# Reading a minibinder's interface with a DUF2577 protein

The target is a DUF2577 domain-containing protein, with this sequence: MAENKATTLEQLRALAERGKLDTLNRVDQLLESIIPLLEGAQHSGTTVTLPAENWSGRAQTVKDNILLADEKYWYIVCADADCFMAVSETGVKADNITVNGQVTFHCEVTPTENLTIYILRLEVEQNNE

The starting design is a helical minibinder of 63 residues: DPAAAVRQIIREHFPDNTAEEFRELIAALKGVAMKNPDNKPLRALASLTIEILREELEEVERQ

The site combines a target helix, running roughly from T23 to L38, with strands bearing W74, I76, C78, Y118 and L120 and a loop holding D80 and A81.

All structures and binding changes here are computed, not measured. Each step modifies the best design so far, called the reference, and is judged against it. Changes are always in the binder.

## The second helix and the amino terminus

Problem: Estimate whether L29M, in the binder's second helix, improves, impairs or maintains binding.

Solution: It likely maintains predicted binding, so the reference stays. Leucine rests against target L31. The longer, more flexible methionine also reaches target L30, and binder V32 joins in at L31, while binder D1 leaves target W74. Either hydrophobic side chain appears adequate here.

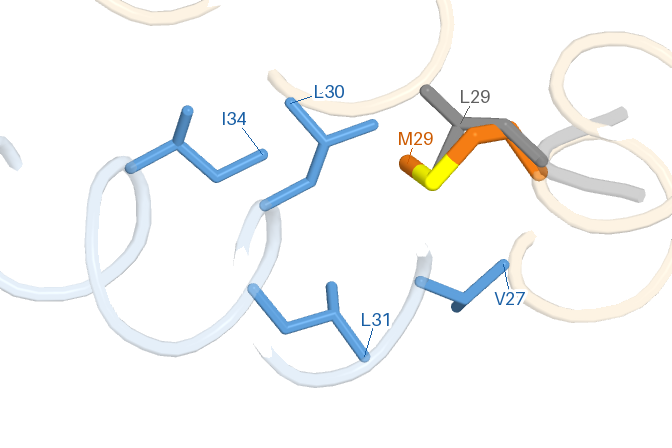
L29M is shown with the old side chain in gray, the new one in orange, and target V27, L30, L31 and I34 in blue. In every panel, a dashed line is a polar contact in that particular model; the text counts only contacts that most of the models share.

Problem: Is binding preserved with D1M, at the binder's amino terminus?

Solution: Yes, it is predicted to be essentially preserved, and the reference stands. Aspartate lies against target W74, whereas methionine only grazes it. A greasy side chain probably offers little when it hardly meets the ring.

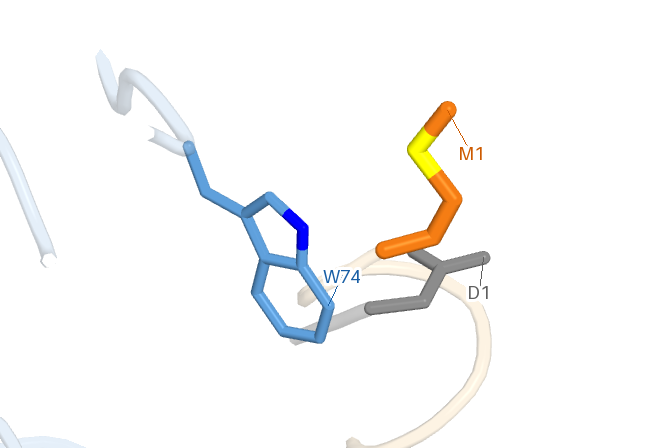
D1M appears beside target W74.

## Along the target helix and around the D80 loop

Problem: Assess whether H13L/R43Y, in the first and third helices, damages binding.

Solution: It doesn't; predicted binding improves greatly, and this becomes the reference. Leucine keeps histidine's contact with target Q29 and adds the hydrophobic L30. Tyrosine, like arginine, lies against target C78 and A81, but gives up a hydrogen bond to the A79 backbone. Nearby, binder K40 trades a hydrogen bond with target T47 for a salt bridge with D80. Better nonpolar packing is a plausible cause, though neither change can be credited alone.

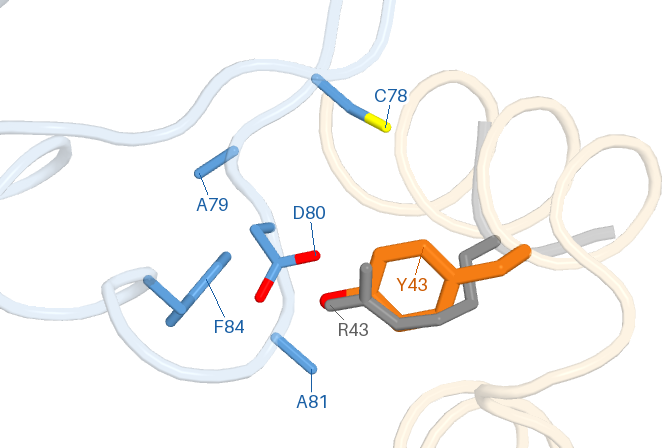
R43Y is shown with target C78, A79, D80, A81 and F84.

Problem: True or false: K40I, early in the third helix, strengthens binding.

Solution: False; modelled binding gets weaker, so lysine stays. Both side chains touch target Y118, but isoleucine has no charge to pair with target D80. The lost salt bridge probably explains the decline.

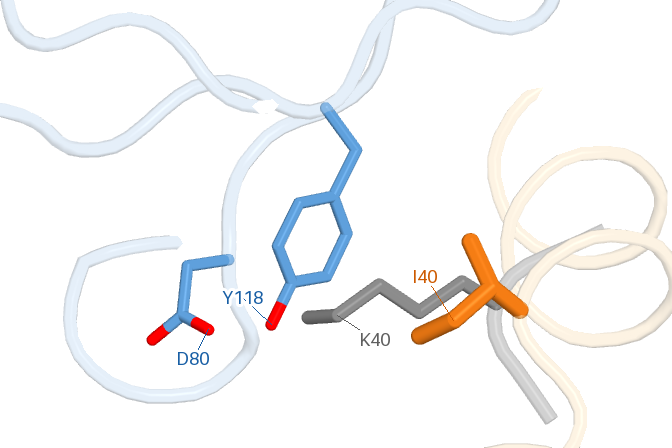
K40I appears with target D80 and Y118.

Problem: Does L25K/Y43F, in the second and third helices, improve, impair or maintain binding?

Solution: It is expected to impair binding severely, and both changes are dropped. Lysine retains leucine's contacts with target R26 and V27, but brings a positive charge close to that arginine. Phenylalanine lacks tyrosine's hydroxyl, yet keeps target C78 and A81 and adds F84. Charge repulsion is a reasonable suspect, although the pairing leaves blame unsettled.

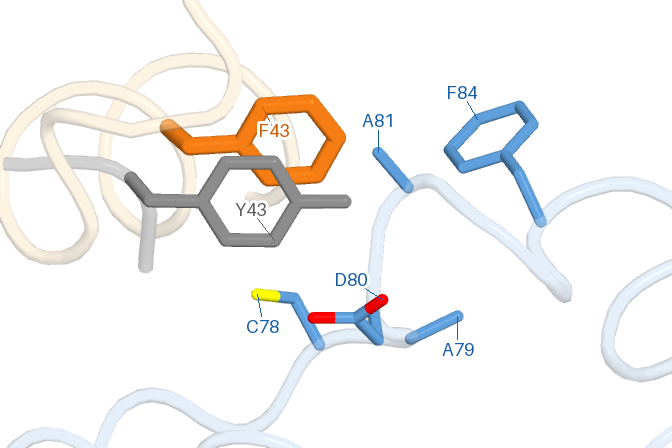
Y43F is drawn among target C78, A79, D80, A81 and F84.

Problem: Is binding preserved with P41I, near the start of the third helix?

Solution: No, predicted binding is reduced, and proline remains. Proline nestles among target L38, H43 and L120; isoleucine retains only H43, and contacts shift elsewhere along the binder. The compact ring, well suited to a helix's first turn, may help seat this end.

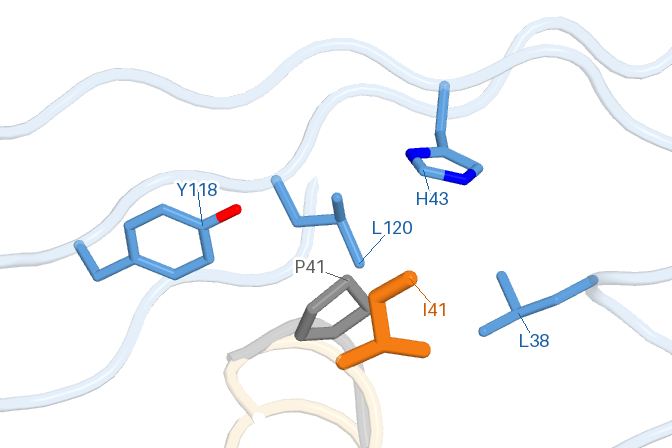
P41I is shown with target L38, H43, Y118 and L120.

Problem: Assess whether L13Y, in the first helix, damages binding.

Solution: It does; computed binding suffers badly, so leucine stays. Tyrosine still meets target Q29 and gains a hydrogen bond to S33, but loses L30. The new polar contact apparently cannot replace a close hydrophobic fit.

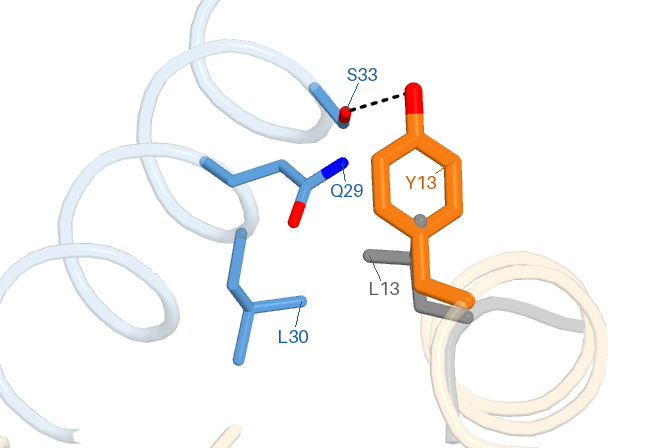
L13Y appears beside target Q29, L30 and S33.

## The W74 edge and the face of the target helix

Problem: True or false: D1G, at the amino terminus, strengthens binding.

Solution: True, predicted binding improves, and G1 enters the reference. In this background both aspartate and glycine merely brush target W74, and binder L13 loses its contact with target Q29. These contacts do not explain the gain.

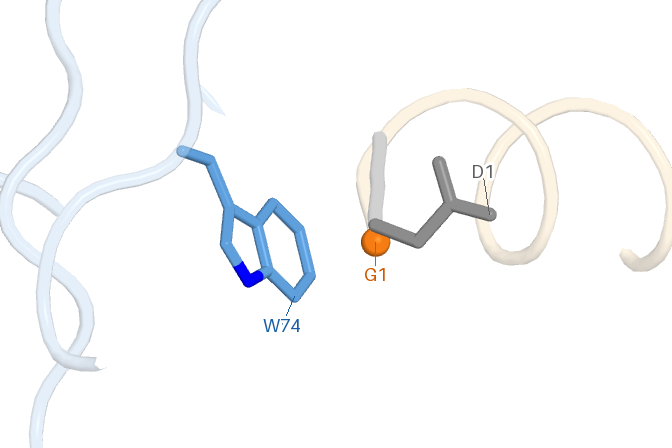
D1G is drawn next to target W74.

Problem: Estimate whether T49L, in the third helix, improves, impairs or maintains binding.

Solution: The prediction is a large impairment, and threonine is retained. Both residues meet target L30 and I34, so the contacts alone give no reason. Leucine suits those neighbors chemically, but may be too large for the space between the helices.

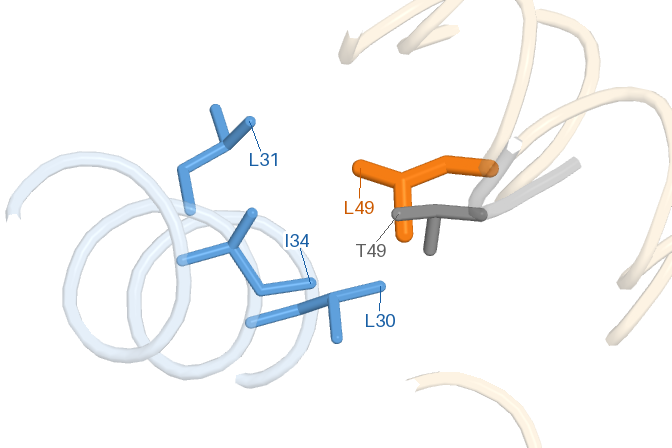
T49L is shown with target L30, L31 and I34.

Problem: Is binding preserved with F14E/A28W, which alters the second helix and the loop before it?

Solution: No, modelled binding falls steeply, and neither change is kept. Phenylalanine covers target R26 and L30; glutamate forms a salt bridge to R26 but abandons L30, while binder E21 loses its own bridge to R26. Tryptophan presses against target T23, L24 and V27, where alanine scarcely reaches. Uncovering L30, crowding the target helix, or both could be responsible.

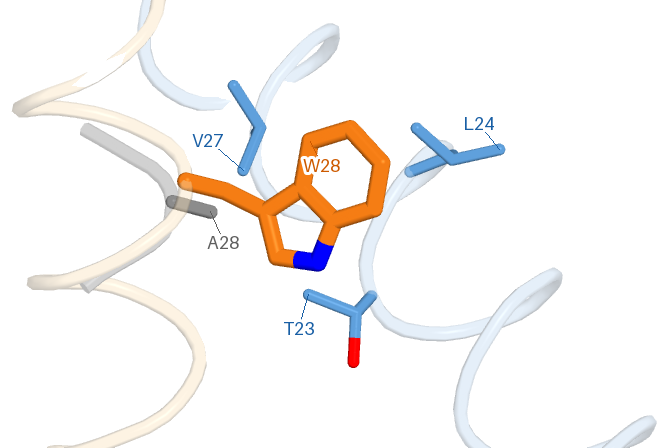
A28W appears with target T23, L24 and V27.

## The strands around Y118 and L120

Problem: Assess whether A44F, in the third helix, damages binding.

Solution: It does; predicted binding suffers greatly, and alanine stays. Its methyl group sits against target Y118 and L120. The phenylalanine variant cannot be placed reliably on the target, so its contacts are unknown, though a shortage of room is plausible.

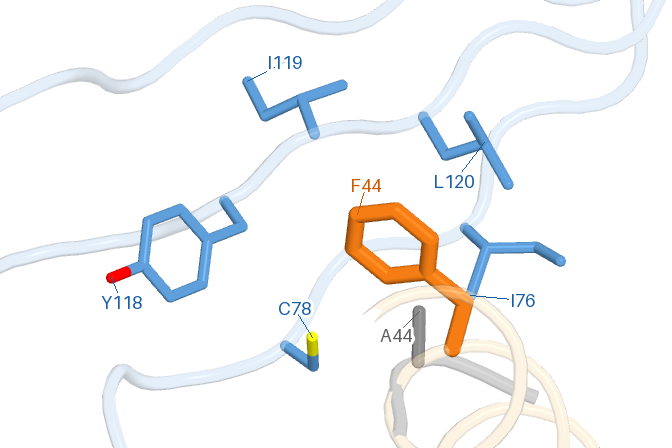
A44F is drawn with target I76, C78, Y118, I119 and L120.

Problem: True or false: A44W, at the same position, strengthens binding.

Solution: False; computed binding gets much weaker, and the reference holds. Tryptophan keeps target Y118 and L120 and adds C78, but the first helix's contacts rearrange, with binder P2 leaving target I76 and binder A5 leaving target W74. Both aromatic substitutions suggest that bulk here prevents the binder from settling closely.

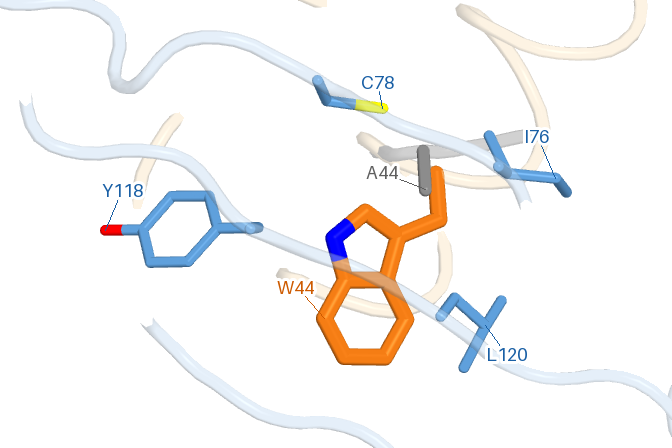
A44W is shown among target I76, C78, Y118 and L120.

## Across the target helix and its neighboring strands

Problem: Does L13F/L25I, in the first and second helices, improve, impair or maintain binding?

Solution: It is expected to impair binding heavily, so both leucines remain. Position 13 exchanges target L30 for Q29 and S33, echoing the tyrosine variant. Position 25 keeps target V27 but swaps R26 for T23, and binder E21 no longer lies against R26. Both replacements are hydrophobic, which points to shape as the difficulty, although their effects cannot be separated.

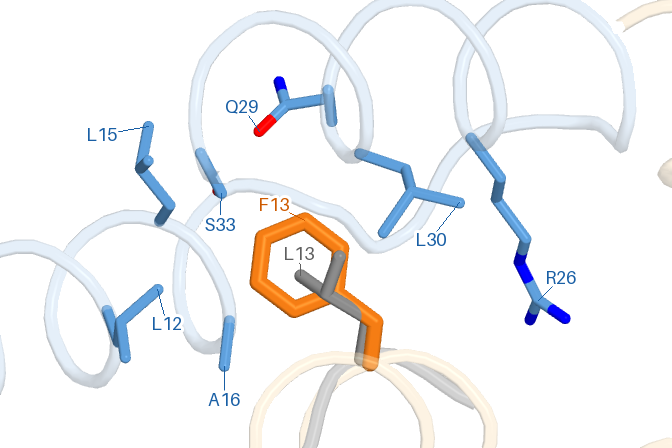
L13F is shown with the old binder laid onto the new pose, among target residues including R26, Q29, L30 and S33.

Problem: Is binding preserved with P2K, at the start of the first helix?

Solution: No, predicted binding is sharply reduced, and proline stays. Proline touches target W74 and I76, whereas lysine holds only W74. Binder Y43 gains a hydrogen bond to the target A79 backbone, evidently without compensating. This nonpolar patch seems to suit a compact ring better than a flexible, charged chain.

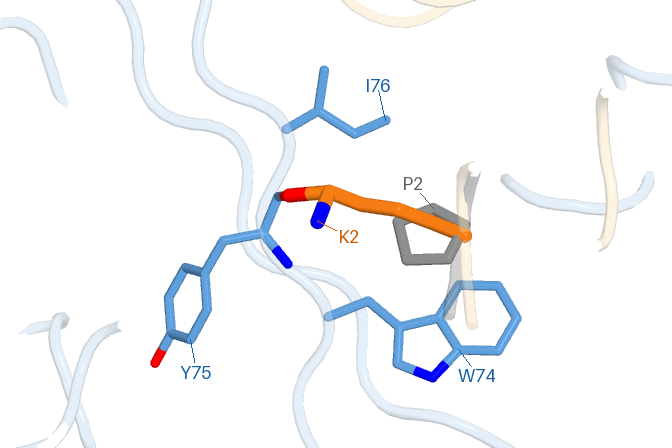
P2K appears beside target W74, Y75 and I76.

Problem: Assess whether K30Y/P41W, in the second and third helices, damages binding.

Solution: It does; modelled binding suffers, and the pair is set aside. Tyrosine reaches target F84, where lysine has no lasting partner. Tryptophan keeps proline's contacts with target L38, H43 and L120 and adds I35 and E39. Touching more of the target need not mean fitting better. Losing proline may be the cost, as with P41I, but K30Y could contribute.

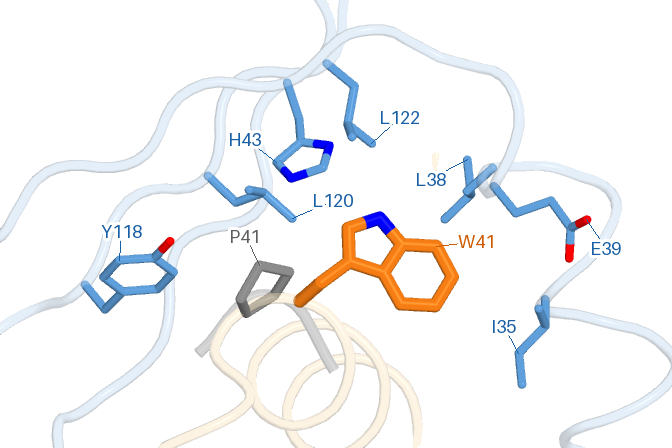
P41W is drawn with target residues including I35, L38, E39, H43 and L120.

Problem: True or false: I9V/F14Y, in the first helix and the following loop, strengthens binding.

Solution: False; predicted binding gets far weaker, and neither is adopted. Valine meets target S33 and I34 as isoleucine does, but with less bulk. Tyrosine preserves phenylalanine's contacts with target R26 and L30 and adds a hydrogen bond to the R26 backbone. Looser packing or the cost of burying a hydroxyl might matter, but the contacts reveal no clear cause.

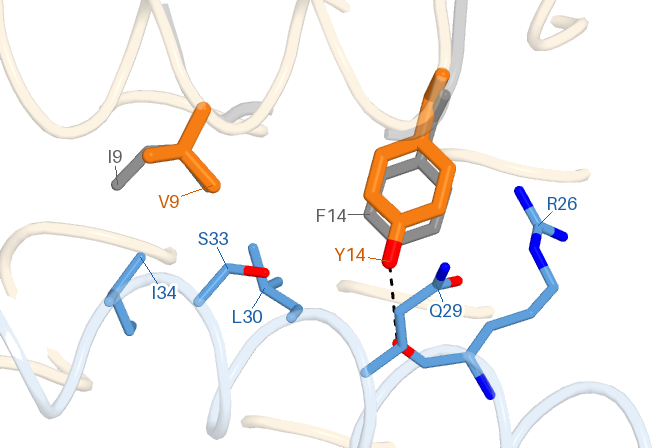
F14Y and I9V are shown with target R26, Q29, L30, S33 and I34.

## The binder's second and third helices and their connecting loop

Problem: Estimate whether P37K, in the loop before the third helix, improves, impairs or maintains binding.

Solution: It is predicted to improve binding, and K37 joins the reference. Proline only skims target A81, while lysine settles against it, and binder L13 regains target Q29. No new salt bridge appears, so the benefit may come from longer reach or a freer loop.

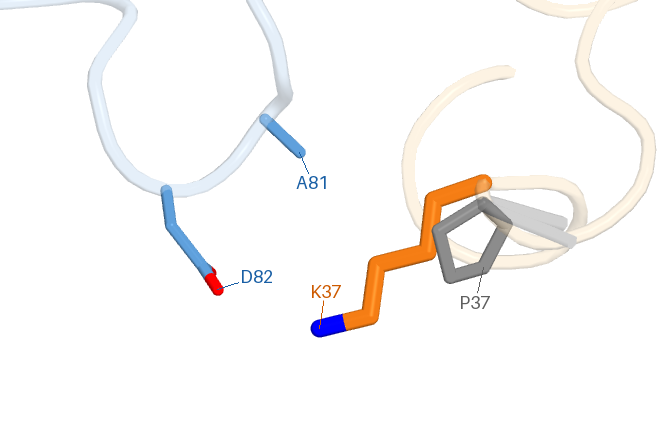
P37K appears with target A81 and D82.

Problem: Is binding preserved with E24D/A46L, in the second and third helices?

Solution: Predicted binding is preserved and improved, making this the reference. Aspartate, like glutamate, has only glancing contact with target T23. Leucine lightly reaches target L31 and I34, where alanine has no steady partner, and binder L25 gains target L30. A snugger hydrophobic fit is possible, but these slight contacts cannot tell us which change helps.

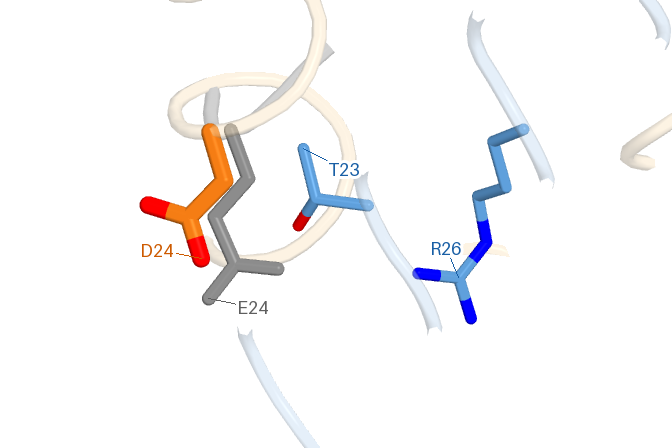
E24D is drawn beside target T23 and R26.

## The whole interface

The best design overall carries D1G/H13L/E24D/P37K/R43Y/A46L. Its interface is modelled with confidence, and it is predicted to bind far better than the start.

Its sequence is: GPAAAVRQIIRELFPDNTAEEFRDLIAALKGVAMKNKDNKPLYALLSLTIEILREELEEVERQ

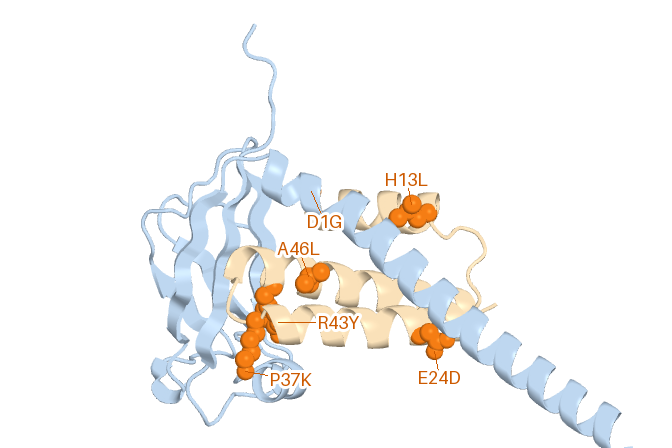
The final complex shows the target in pale blue and the binder in pale orange, with side chains that differ from the start as orange spheres.

What does this target want from a binder? Along its helix, the predictions favor closely fitted, mostly nonpolar cover for L30 and I34, supplied by binder I9, L13, F14, L25, L45 and the modestly sized T49. Beside that patch, target R26 takes a salt bridge from binder E21 and a hydrogen bond from binder N17.

Over the strands, they favor compact binder residues: P2 against target W74 and I76, and P41 and A44 against target Y118 and L120. At the target loop, they favor binder K40 paired with D80, with binder K37 and Y43 resting on A81. Glycine is preferred at the amino terminus, for reasons that remain unclear.

The predictions argue against aromatic rings at binder positions 13 and 44, leucine at 49, removing the charge at 40, and replacing the prolines at 2 and 41. Changes at 9, 14 and 25 also deserve caution, though that evidence comes only from paired changes. Throughout, they favor a side chain that fits the available space over one that simply reaches more of the target.